Substitutions in a minibinder against COQ4

The target is ubiquinone biosynthesis protein COQ4 from Bacteroidota.

Target sequence: MYKRIIDLRSRLLVYLTHHLALPVLRIIRKPQVFPYSKKQLLHFPPGTLGRDLVEMLEQNEFELLTHYAKHDMKHIILGYPTTDEGEVSLQAFMLGNRHLSFPVISTILYGIATMPEYWKAFYKAYRRGRKSATISHWQWFEIVHQPTHLLRQNLQNK

Starting binder sequence: QSIEELLRERGPGFFYRVARRLLQEIDRGDLDAARRDLARLSREGDAEEVFQVVLFAFSMAFD

The two are predicted to dock like this:
Amino acid sequence: MYKRIIDLRSRLLVYLTHHLALPVLRIIRKPQVFPYSKKQLLHFPPGTLGRDLVEMLEQNEFELLTHYAKHDMKHIILGYPTTDEGEVSLQAFMLGNRHLSFPVISTILYGIATMPEYWKAFYKAYRRGRKSATISHWQWFEIVHQPTHLLRQNLQNK
Amino acid sequence: QSIEELLRERGPGFFYRVARRLLQEIDRGDLDAARRDLARLSREGDAEEVFQVVLFAFSMAFD
């Protein structure tokens, strides 16, 4: 009986991901499209956010995700790596930075449960977010032209 | 990087990279590719891994 319950839970989870989660992800996709291509970003001056973005994409063999470029730019400005613990740290920063949502909280809770070796890093990221200027309202498509180091200084200007 | 390579390596960014791959497929409108990748993860991993990938995808998308 216990094994059958685990098997049923697993089948239900897979069913829900195919029939609910993926359609929801499509629906919540933001309509705004990042206005620059990789080619255009390669011509940005070195040290700008746009140049750092395309260099990160090339180094990791990532494609530019035109509906999700804001997230990639957050990795660059905040300095969190493109690893599983880096992603949880980024979400912990965003929670401290006053961005509250169910996915953010759920991701942080899951990271706490599965990555105990990074608890100090997650808390440090949360505290940094509390101490930083709120970034949700930044003009993310316009700041791509600015030097990354100046944007990082702006985090400290509450 | 293919889903097969990601599953074989299971490196330190495994869940992030699978989630990013799903968003790439959704970004181009290919829900069938996203479904196939999740089905592959369910067969060669487990339901908890599927859940973690989906959580990362939502947290990135809700950004």
């Amino acid at each position: 009986m216990y094994k059958r319950i685990i098997d049923l839970r697993s089948r239900l989870l897979v069913y829900l991901t195919h029939h609910l989660a993926l359609p929801v992800l499509r629906i919540i996709r933001k309509p705004q499209v990042f206005p620059y291509s990789k080619k255009q970003l390669l011509h940005f001056p070195p040290g700008t956010l746009g140049r750092d973005l395309v260099e990160m994409l090339e180094q990791n063999e990532f494609e530019l995700l035109t509906h999700y470029a804001k997230h990639d730019m957050k990795h660059i400005i905040l300095g969190y790596p493109t690893t599983d613990e880096g992603e949880v740290s980024l979400q912990a920063f965003m929670l401290g930075n006053r961005h509250l949502s169910f996915p953010v909280i759920s991701t942080i809770l899951y990271g706490i449960a599965t990555m105990p070796e990074y608890w100090k890093a997650f808390y440090k990221a949360y505290r940094r977010g509390r101490k930083s200027a709120t970034i949700s309202h930044w003009q993310w498509f316009e700041i791509v032209h600015q030097p990354t180091h100046l944007l990082r200084q702006n985090l400290q200007n509450k | 990087q293919s889903i097969e390579e990601l599953l074989r390596e299971r490196g330190p960014g495994f869940f992030y990279r699978v989630a990013r791959r799903l968003l790439q497929e959704i970004d181009r409108g290919d829900l069938d590719a996203a479904r196939r990748d999740l089905a592959r993860l369910s067969r060669e991993g487990d339901a908890e891994e599927v859940f973690q990938v989906v959580l990362f995808a939502f947290s990135m998308a809700f950004d």

All structures and binding outcomes here are computed predictions, and none comes from an experiment.

1. The first mutant combines Asp27Tyr and Ala61Tyr. In the starting binder, our baseline, Asp27 hydrogen-bonds to the backbone and side chains of target Thr66 and His67, while Ala61 touches target Ile28. The mutant comes out far behind in the prediction. Tyr61 adds contacts with target Leu25 and Arg29, but Tyr27 loses the bonds to the loop's backbone. That loss may be the cost, though either ring could be responsible.

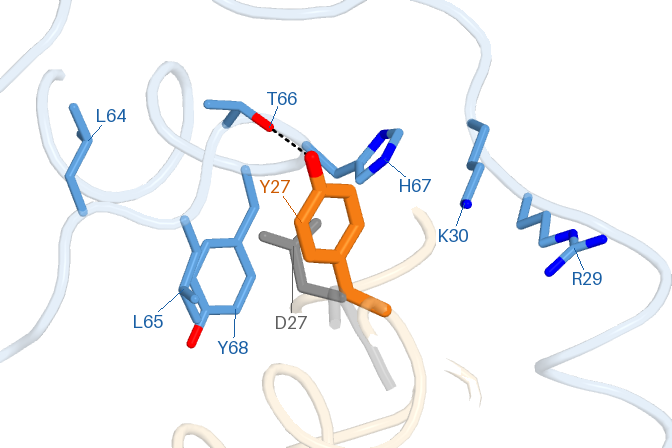
Asp27Tyr beside target Thr66, His67 and Tyr68, with the old side chain gray, the new one orange and target residues blue. Here and below, any dashes link polar atoms that lie close in one sampled model; the discussion ignores those that don't recur across predictions.

2. Phe58Trp and Phe62Leu alter two binder rings that both touch target Ile28 and Pro103, with Phe58 also reaching Ala21, Val24 and Leu25. The prediction puts this mutant about level, so the baseline stays. Leu62 keeps both partners, and Trp58 retains target Val24, Leu25 and Pro103. This greasy patch seems to accept different hydrophobic shapes.

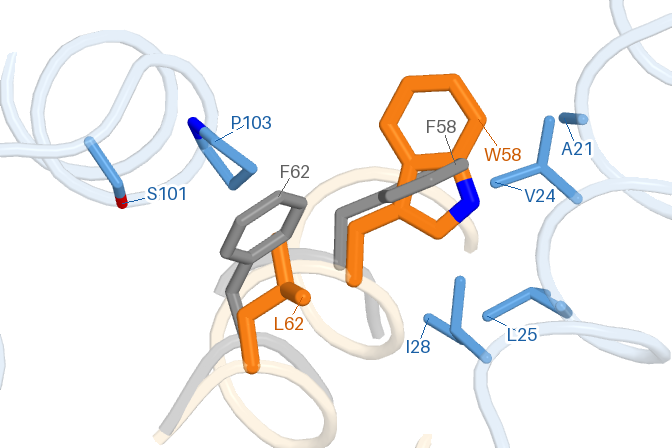
Phe58Trp and Phe62Leu near target Val24, Leu25, Ile28 and Pro103.

3. Phe58Trp now comes with Leu23Trp, which replaces a leucine resting on target Tyr68. This pair falls far behind in the prediction. Trp58 sits as before, while Trp23 reaches target Leu25 as well, and binder Asp27 loses bonds to target Arg29 and the Thr66 backbone. Since Trp58 is tolerated in the previous mutant, crowding at position 23 is the likelier cause.

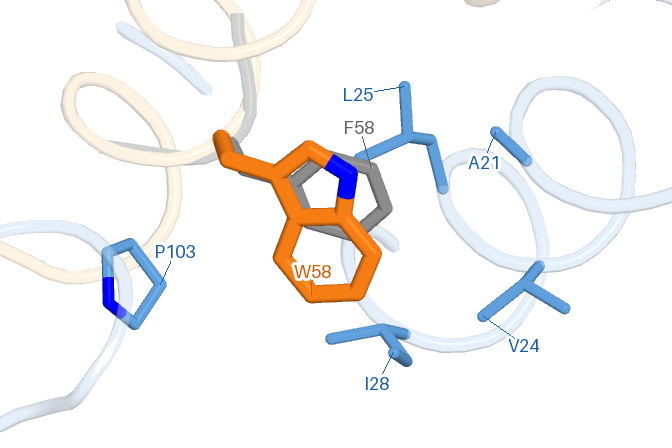
Phe58Trp among target Ala21, Val24, Leu25, Ile28 and Pro103.

4. Leu23Asp and Met60Leu change the binder's contact with target Tyr68 and a methionine lying against target His71 and Glu87. In the prediction, the mutant lands far behind the baseline. Asp23 forms a salt bridge with target Arg29 and a hydrogen bond with Tyr68, while Leu60 trades Glu87 for Tyr68. The new bonds may not repay the cost of burying a charge, but the two effects cannot be separated.

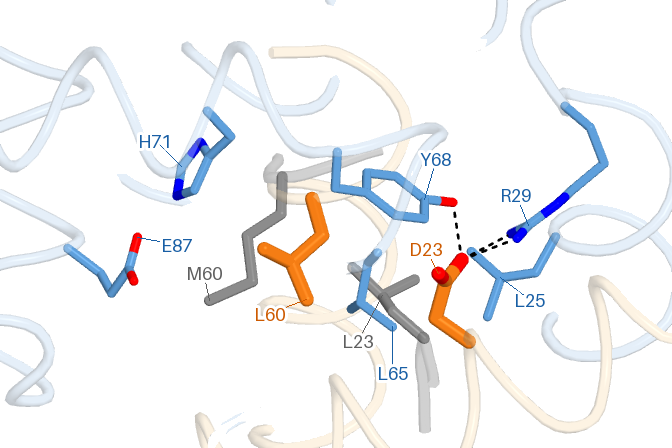
Leu23Asp and Met60Leu with target Arg29, Tyr68, His71 and Glu87.

5. Phe58Leu alone shrinks the side chain lying between target Pro103 and the helix bearing Ala21, Val24, Leu25 and Ile28. The predicted result is essentially unchanged, and Phe58 stays. Leucine reaches only target Leu25 and Pro103, so the ring's wider coverage appears dispensable.

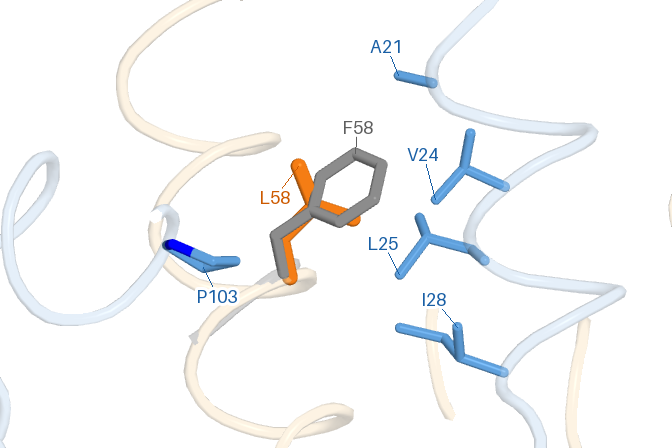
Phe58Leu facing target Ala21, Val24, Leu25, Ile28 and Pro103.

6. Asp27Leu puts a similarly sized nonpolar group where aspartate bonds to target Thr66 and His67. It comes out behind in the prediction. Leu27 lies against target Leu65 and His67 but makes no hydrogen bonds, which suggests that this loop needs a polar partner.

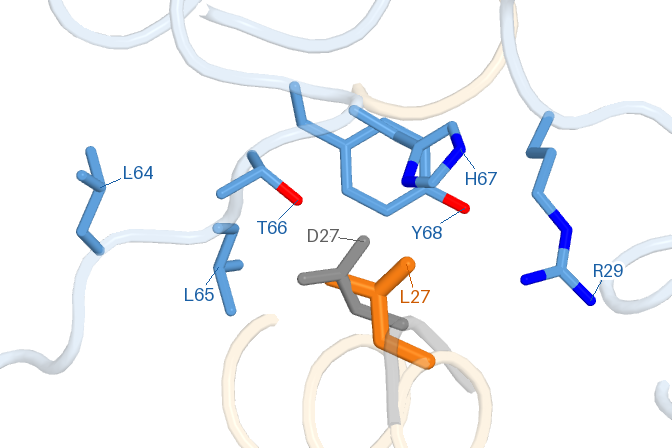
Asp27Leu beside target Leu65, Thr66 and His67.

7. Asp27Gln replaces the same loop-binding aspartate with a longer, neutral amide. The mutant comes out ahead in the prediction and becomes the baseline. Gln27 preserves the bonds to the backbone of target Thr66 and His67, which tyrosine and leucine both lose. Elsewhere, binder Ser59 gains a bond to target Gln91, and the binder's Ala61 backbone gains one to target Lys30. An amide can both donate and accept hydrogen bonds, and it may satisfy the loop at a lower cost of shedding water than a carboxylate.

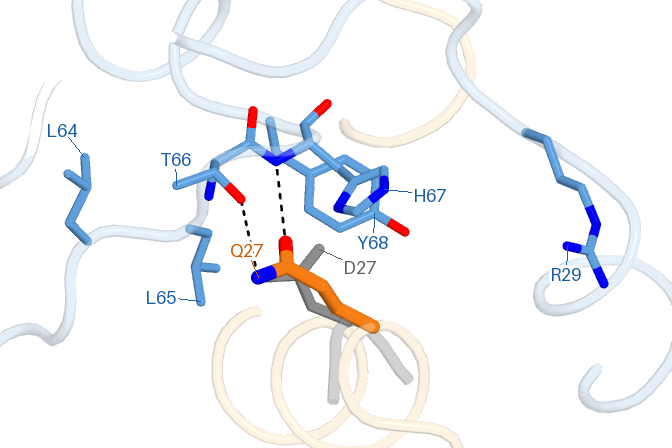
Asp27Gln against target Leu65, Thr66, His67 and Tyr68.

8. Gln27Asp reverses that substitution at the target loop, while Glu48Leu removes a salt bridge to target Arg9. The prediction places the pair behind the baseline. This time Asp27 bonds to target Arg29 and Tyr68 instead of the loop backbone, and Leu48 keeps only its backbone bond to target Tyr110. Either lost interaction could account for the decline.

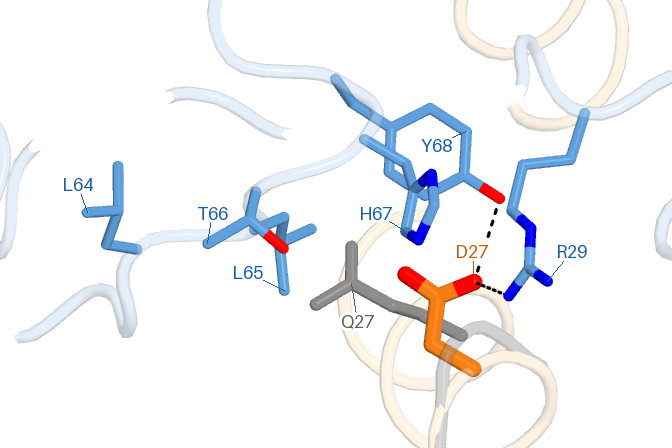
Gln27Asp near target Arg29, Thr66, His67 and Tyr68.

9. Asp46Ser and Asp63Asn neutralize two binder side chains. Asp46 has no lasting target contact, whereas the terminal Asp63 bonds to target Lys30 and His71 and forms a salt bridge with Lys74. Together they come out ahead in the prediction, and both are carried forward. Asn63 now bonds to target Gln91 and His99, touches Met94 and holds Lys74 through its own backbone. This reseating of the terminus plausibly explains the gain, although Ser46 may contribute indirectly.

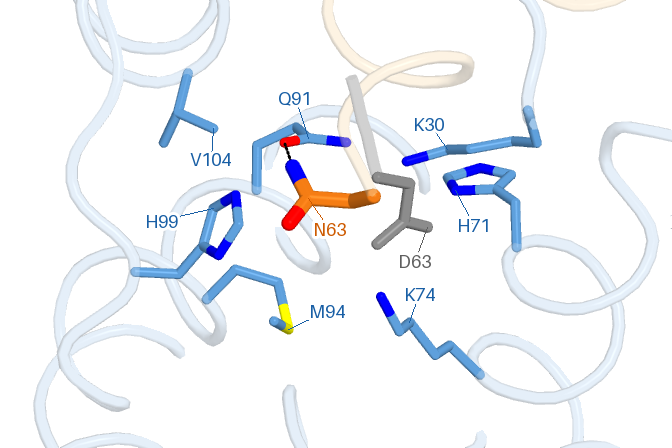
Asp63Asn among target His71, Lys74, Gln91, Met94 and His99.

10. Next are Gly13Ser and Phe62Asp. Binder Gly13 only grazes target Thr82 through Asp84, and binder Phe62 rests on target Ile28 and Pro103. The mutant moves ahead in the prediction, so both substitutions join the baseline. Ser13 bonds to the backbone of target Thr82. Asp62 stays against target Pro103 and bonds to His99, Ser101 and, through its backbone, Lys30. Both sites gain polar partners, and either or both may supply the benefit.

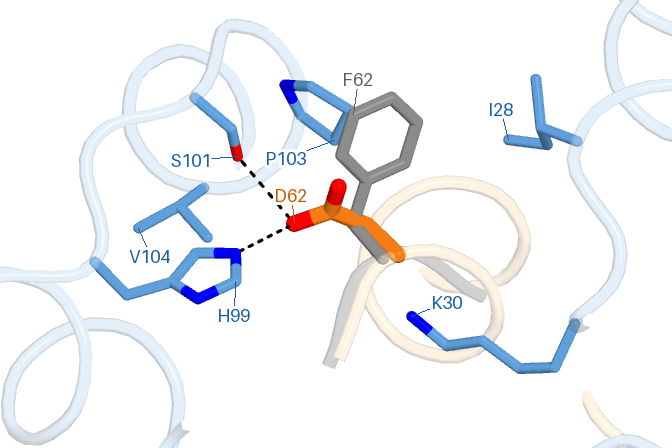
Phe62Asp with target Ile28, Lys30, His99, Ser101 and Pro103.

11. Leu23Ala trims the side chain that leans on target Tyr68. It comes out about even in the prediction and is not kept. Alanine still touches that tyrosine, and binder Met60 shifts toward it from target Glu87, perhaps making up for the missing bulk.

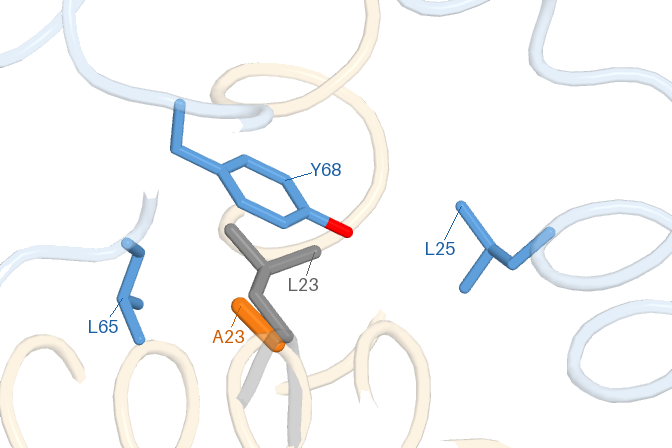
Leu23Ala near target Leu25, Leu65 and Tyr68.

12. Leu23Ala, at target Tyr68, is paired with Ala47Thr, where alanine sits against target Ser10 and Leu13. Again the prediction is about level, and the baseline stands. Ala23 keeps its contact, while Thr47 exchanges its packing for a hydrogen bond to target Ser10, apparently an even trade.

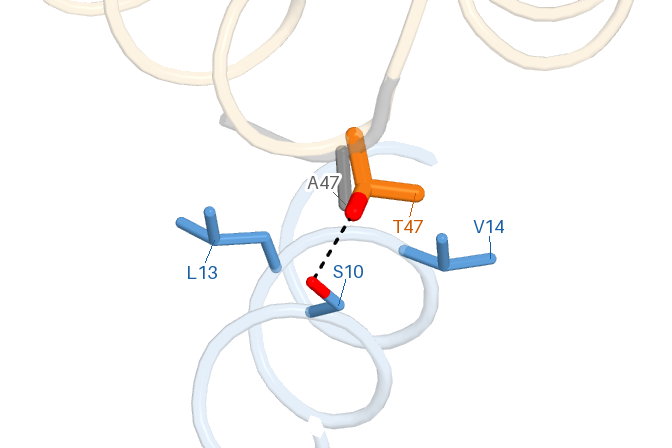
Ala47Thr beside target Ser10, Leu13 and Val14.

13. Leu31Glu puts a charge where the baseline leucine touches target Leu22. The mutant is neither ahead nor behind in the prediction, so Leu31 remains. Glu31 gives up that contact for a salt bridge with target Arg26. Such pairs compete with water, which may explain the lack of gain.

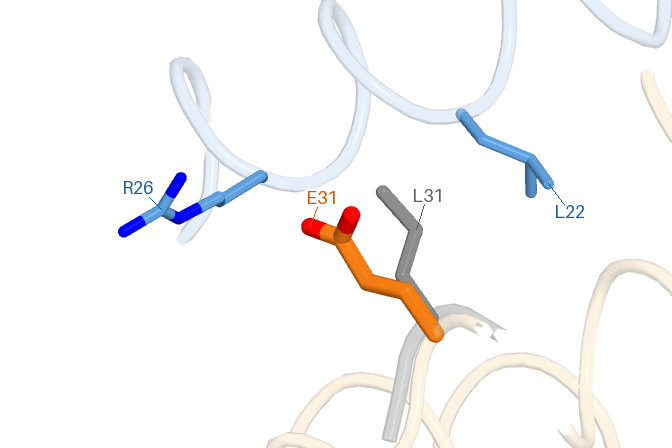
Leu31Glu with target Leu22 and Arg26.

14. Leu23Ala and Leu31Glu together replace the leucines touching target Tyr68 and Leu22. Their predicted standing roughly matches the baseline, and neither is adopted. Ala23 still meets target Tyr68 and Glu31 again pairs with target Arg26, with no sign that the two substitutions reinforce each other.

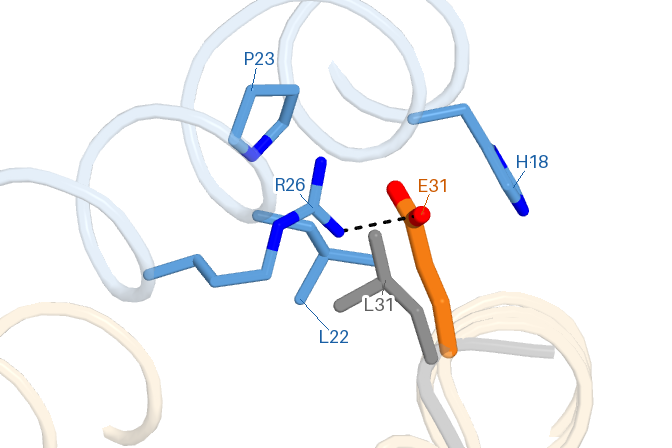
Leu31Glu near target His18, Leu22, Pro23 and Arg26.

15. Phe15Ala accompanies Leu23Ala, removing a ring that lies on target Asp84 and shortening the side chain at target Tyr68. The prediction shows little change, leaving the baseline in place. Ala23 keeps its contact, and Ala15 loses the packing but retains the backbone bond to target Asp84. That aspartate probably depends more on the backbone at the start of the binder's second helix than on the ring.

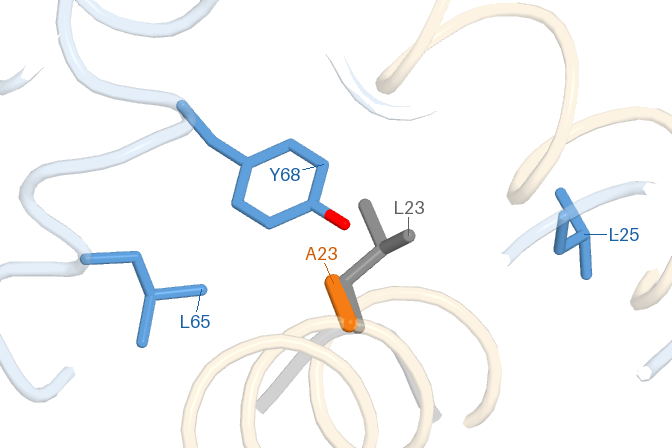
Leu23Ala facing target Leu25, Leu65 and Tyr68.

16. Pro12Ile and Leu23Phe replace a proline that bonds backbone to backbone with target Asp84 and the leucine on target Tyr68. This mutant comes out far behind in the prediction. Ile12 moves onto target Asn60 and Phe62, and binder Ser13, Phe15 and Tyr16 lose their bonds to target Thr82 or Asp84. Phe23 spreads onto target Leu25 and Leu65. The rearranged binder loop is a plausible cause, but so is a large ring at position 23, as with tryptophan earlier.

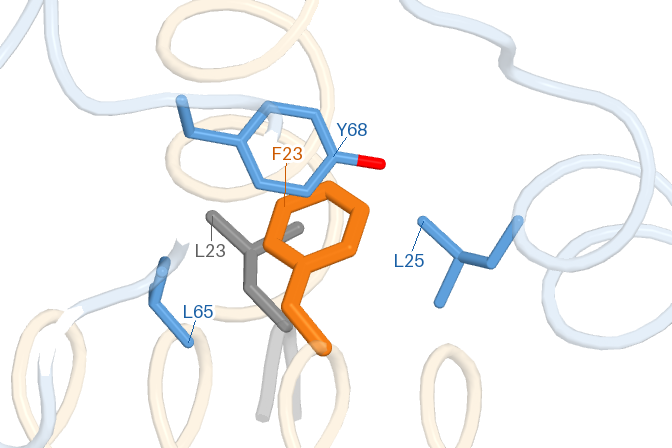
Leu23Phe among target Leu25, Leu65 and Tyr68.

17. Leu23Ala, beside target Tyr68, is joined by Ser59Ala. The serine touches target Gln91 and Pro103 and hydrogen-bonds to Thr107. The pair finishes about level in the prediction and is set aside. Ala23 behaves as before and Ala59 retains only target Gln91, so the hydroxyl seems to add little.

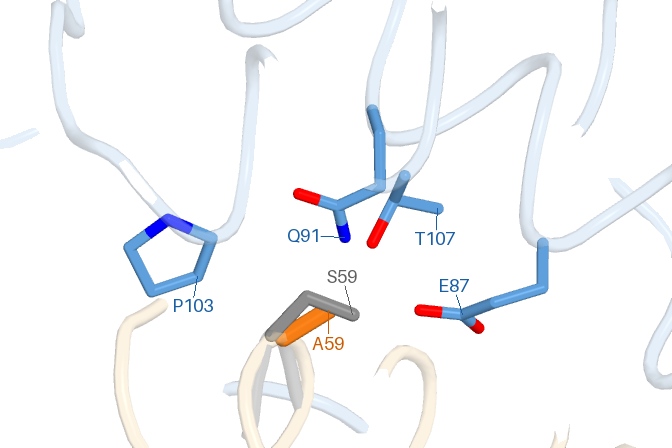
Ser59Ala near target Glu87, Gln91, Pro103 and Thr107.

18. Phe15Ala by itself takes the ring off target Asp84. With no clear difference in the prediction, the baseline keeps Phe15. The backbone bond to that aspartate survives once more, supporting the idea that the main chain does the work here.

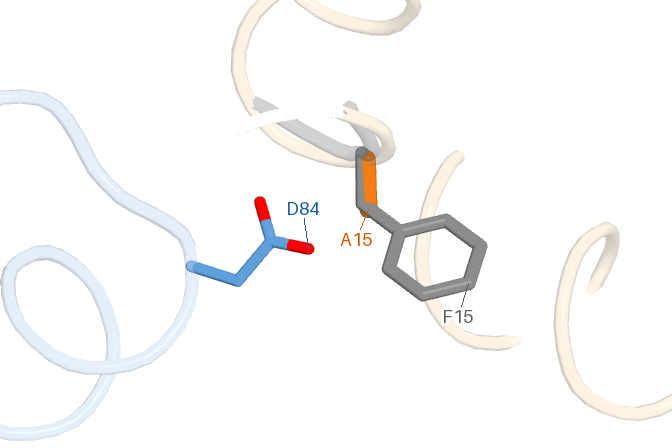
Phe15Ala beside target Asp84.

19. Arg17Asp comes with Leu23Ala at target Tyr68. Binder Arg17 bonds to the backbone of target Asn60 and lies against target Phe62. The mutant roughly ties in the prediction and is not retained. Ala23 holds its contact, while Asp17 loses the bond and only brushes the phenylalanine, suggesting that the arginine's contacts are peripheral.

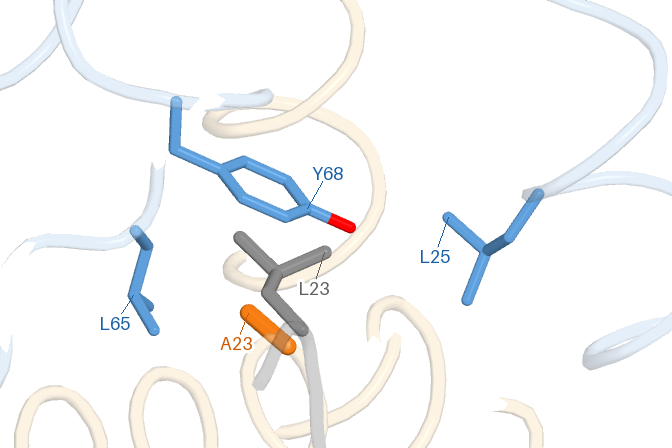
Leu23Ala with target Leu25, Leu65 and Tyr68.

The best design is mutant 10, carrying Gly13Ser, Asp27Gln, Asp46Ser, Phe62Asp and Asp63Asn. It comes out far ahead of the starting binder in the prediction, and its interface is modelled with confidence.

Final binder sequence: QSIEELLRERGPSFFYRVARRLLQEIQRGDLDAARRDLARLSREGSAEEVFQVVLFAFSMADN

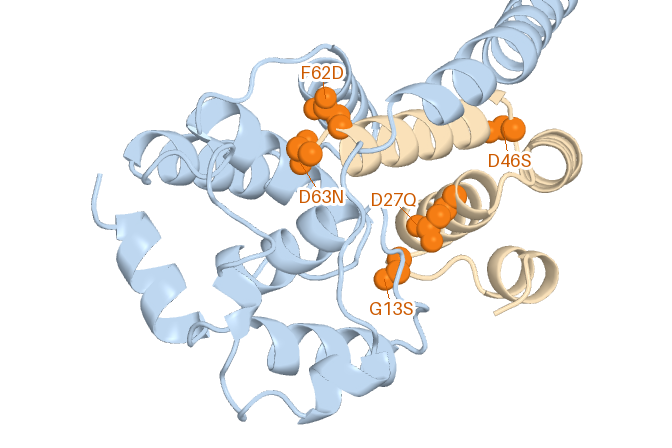
The final complex, with the target pale blue, the binder pale orange and side chains that differ from the start as orange spheres.

The predictions favor a largely hydrophobic helix flanked by well-placed hydrogen bonds. Binder Val50, Phe51, Val54, Leu55, Phe56 and Phe58 cover a target surface that includes Leu13, Thr17, Leu25, Val88, Pro103 and Tyr110. Of these, only position 58 is varied, and it tolerates leucine. Binder Tyr16 on target Phe62 and the salt bridge from binder Arg20 to target Asp72 also look important, though neither is tested.

The clearest preference is for glutamine at binder position 27, bonding to the backbone of target Thr66 and His67. The predictions also favor short polar residues at the binder's end, Asp62 and Asn63, facing target Gln91, His99 and Ser101, and binder Ser13 against target Thr82, although each arrives with a second substitution. Binder positions 15, 17, 31, 47 and 59 accept the replacements tried without gain.

The predictions argue against a nonpolar side chain at binder position 27, and favor keeping position 23 as leucine or alanine, with no ring or negative charge. On the weaker evidence of paired substitutions, they also favor retaining binder Pro12, Glu48 and Met60 and keeping position 61 small. Extra contacts alone do not ensure better predicted binding, especially when hydrogen bonds to the target's backbone are lost in exchange.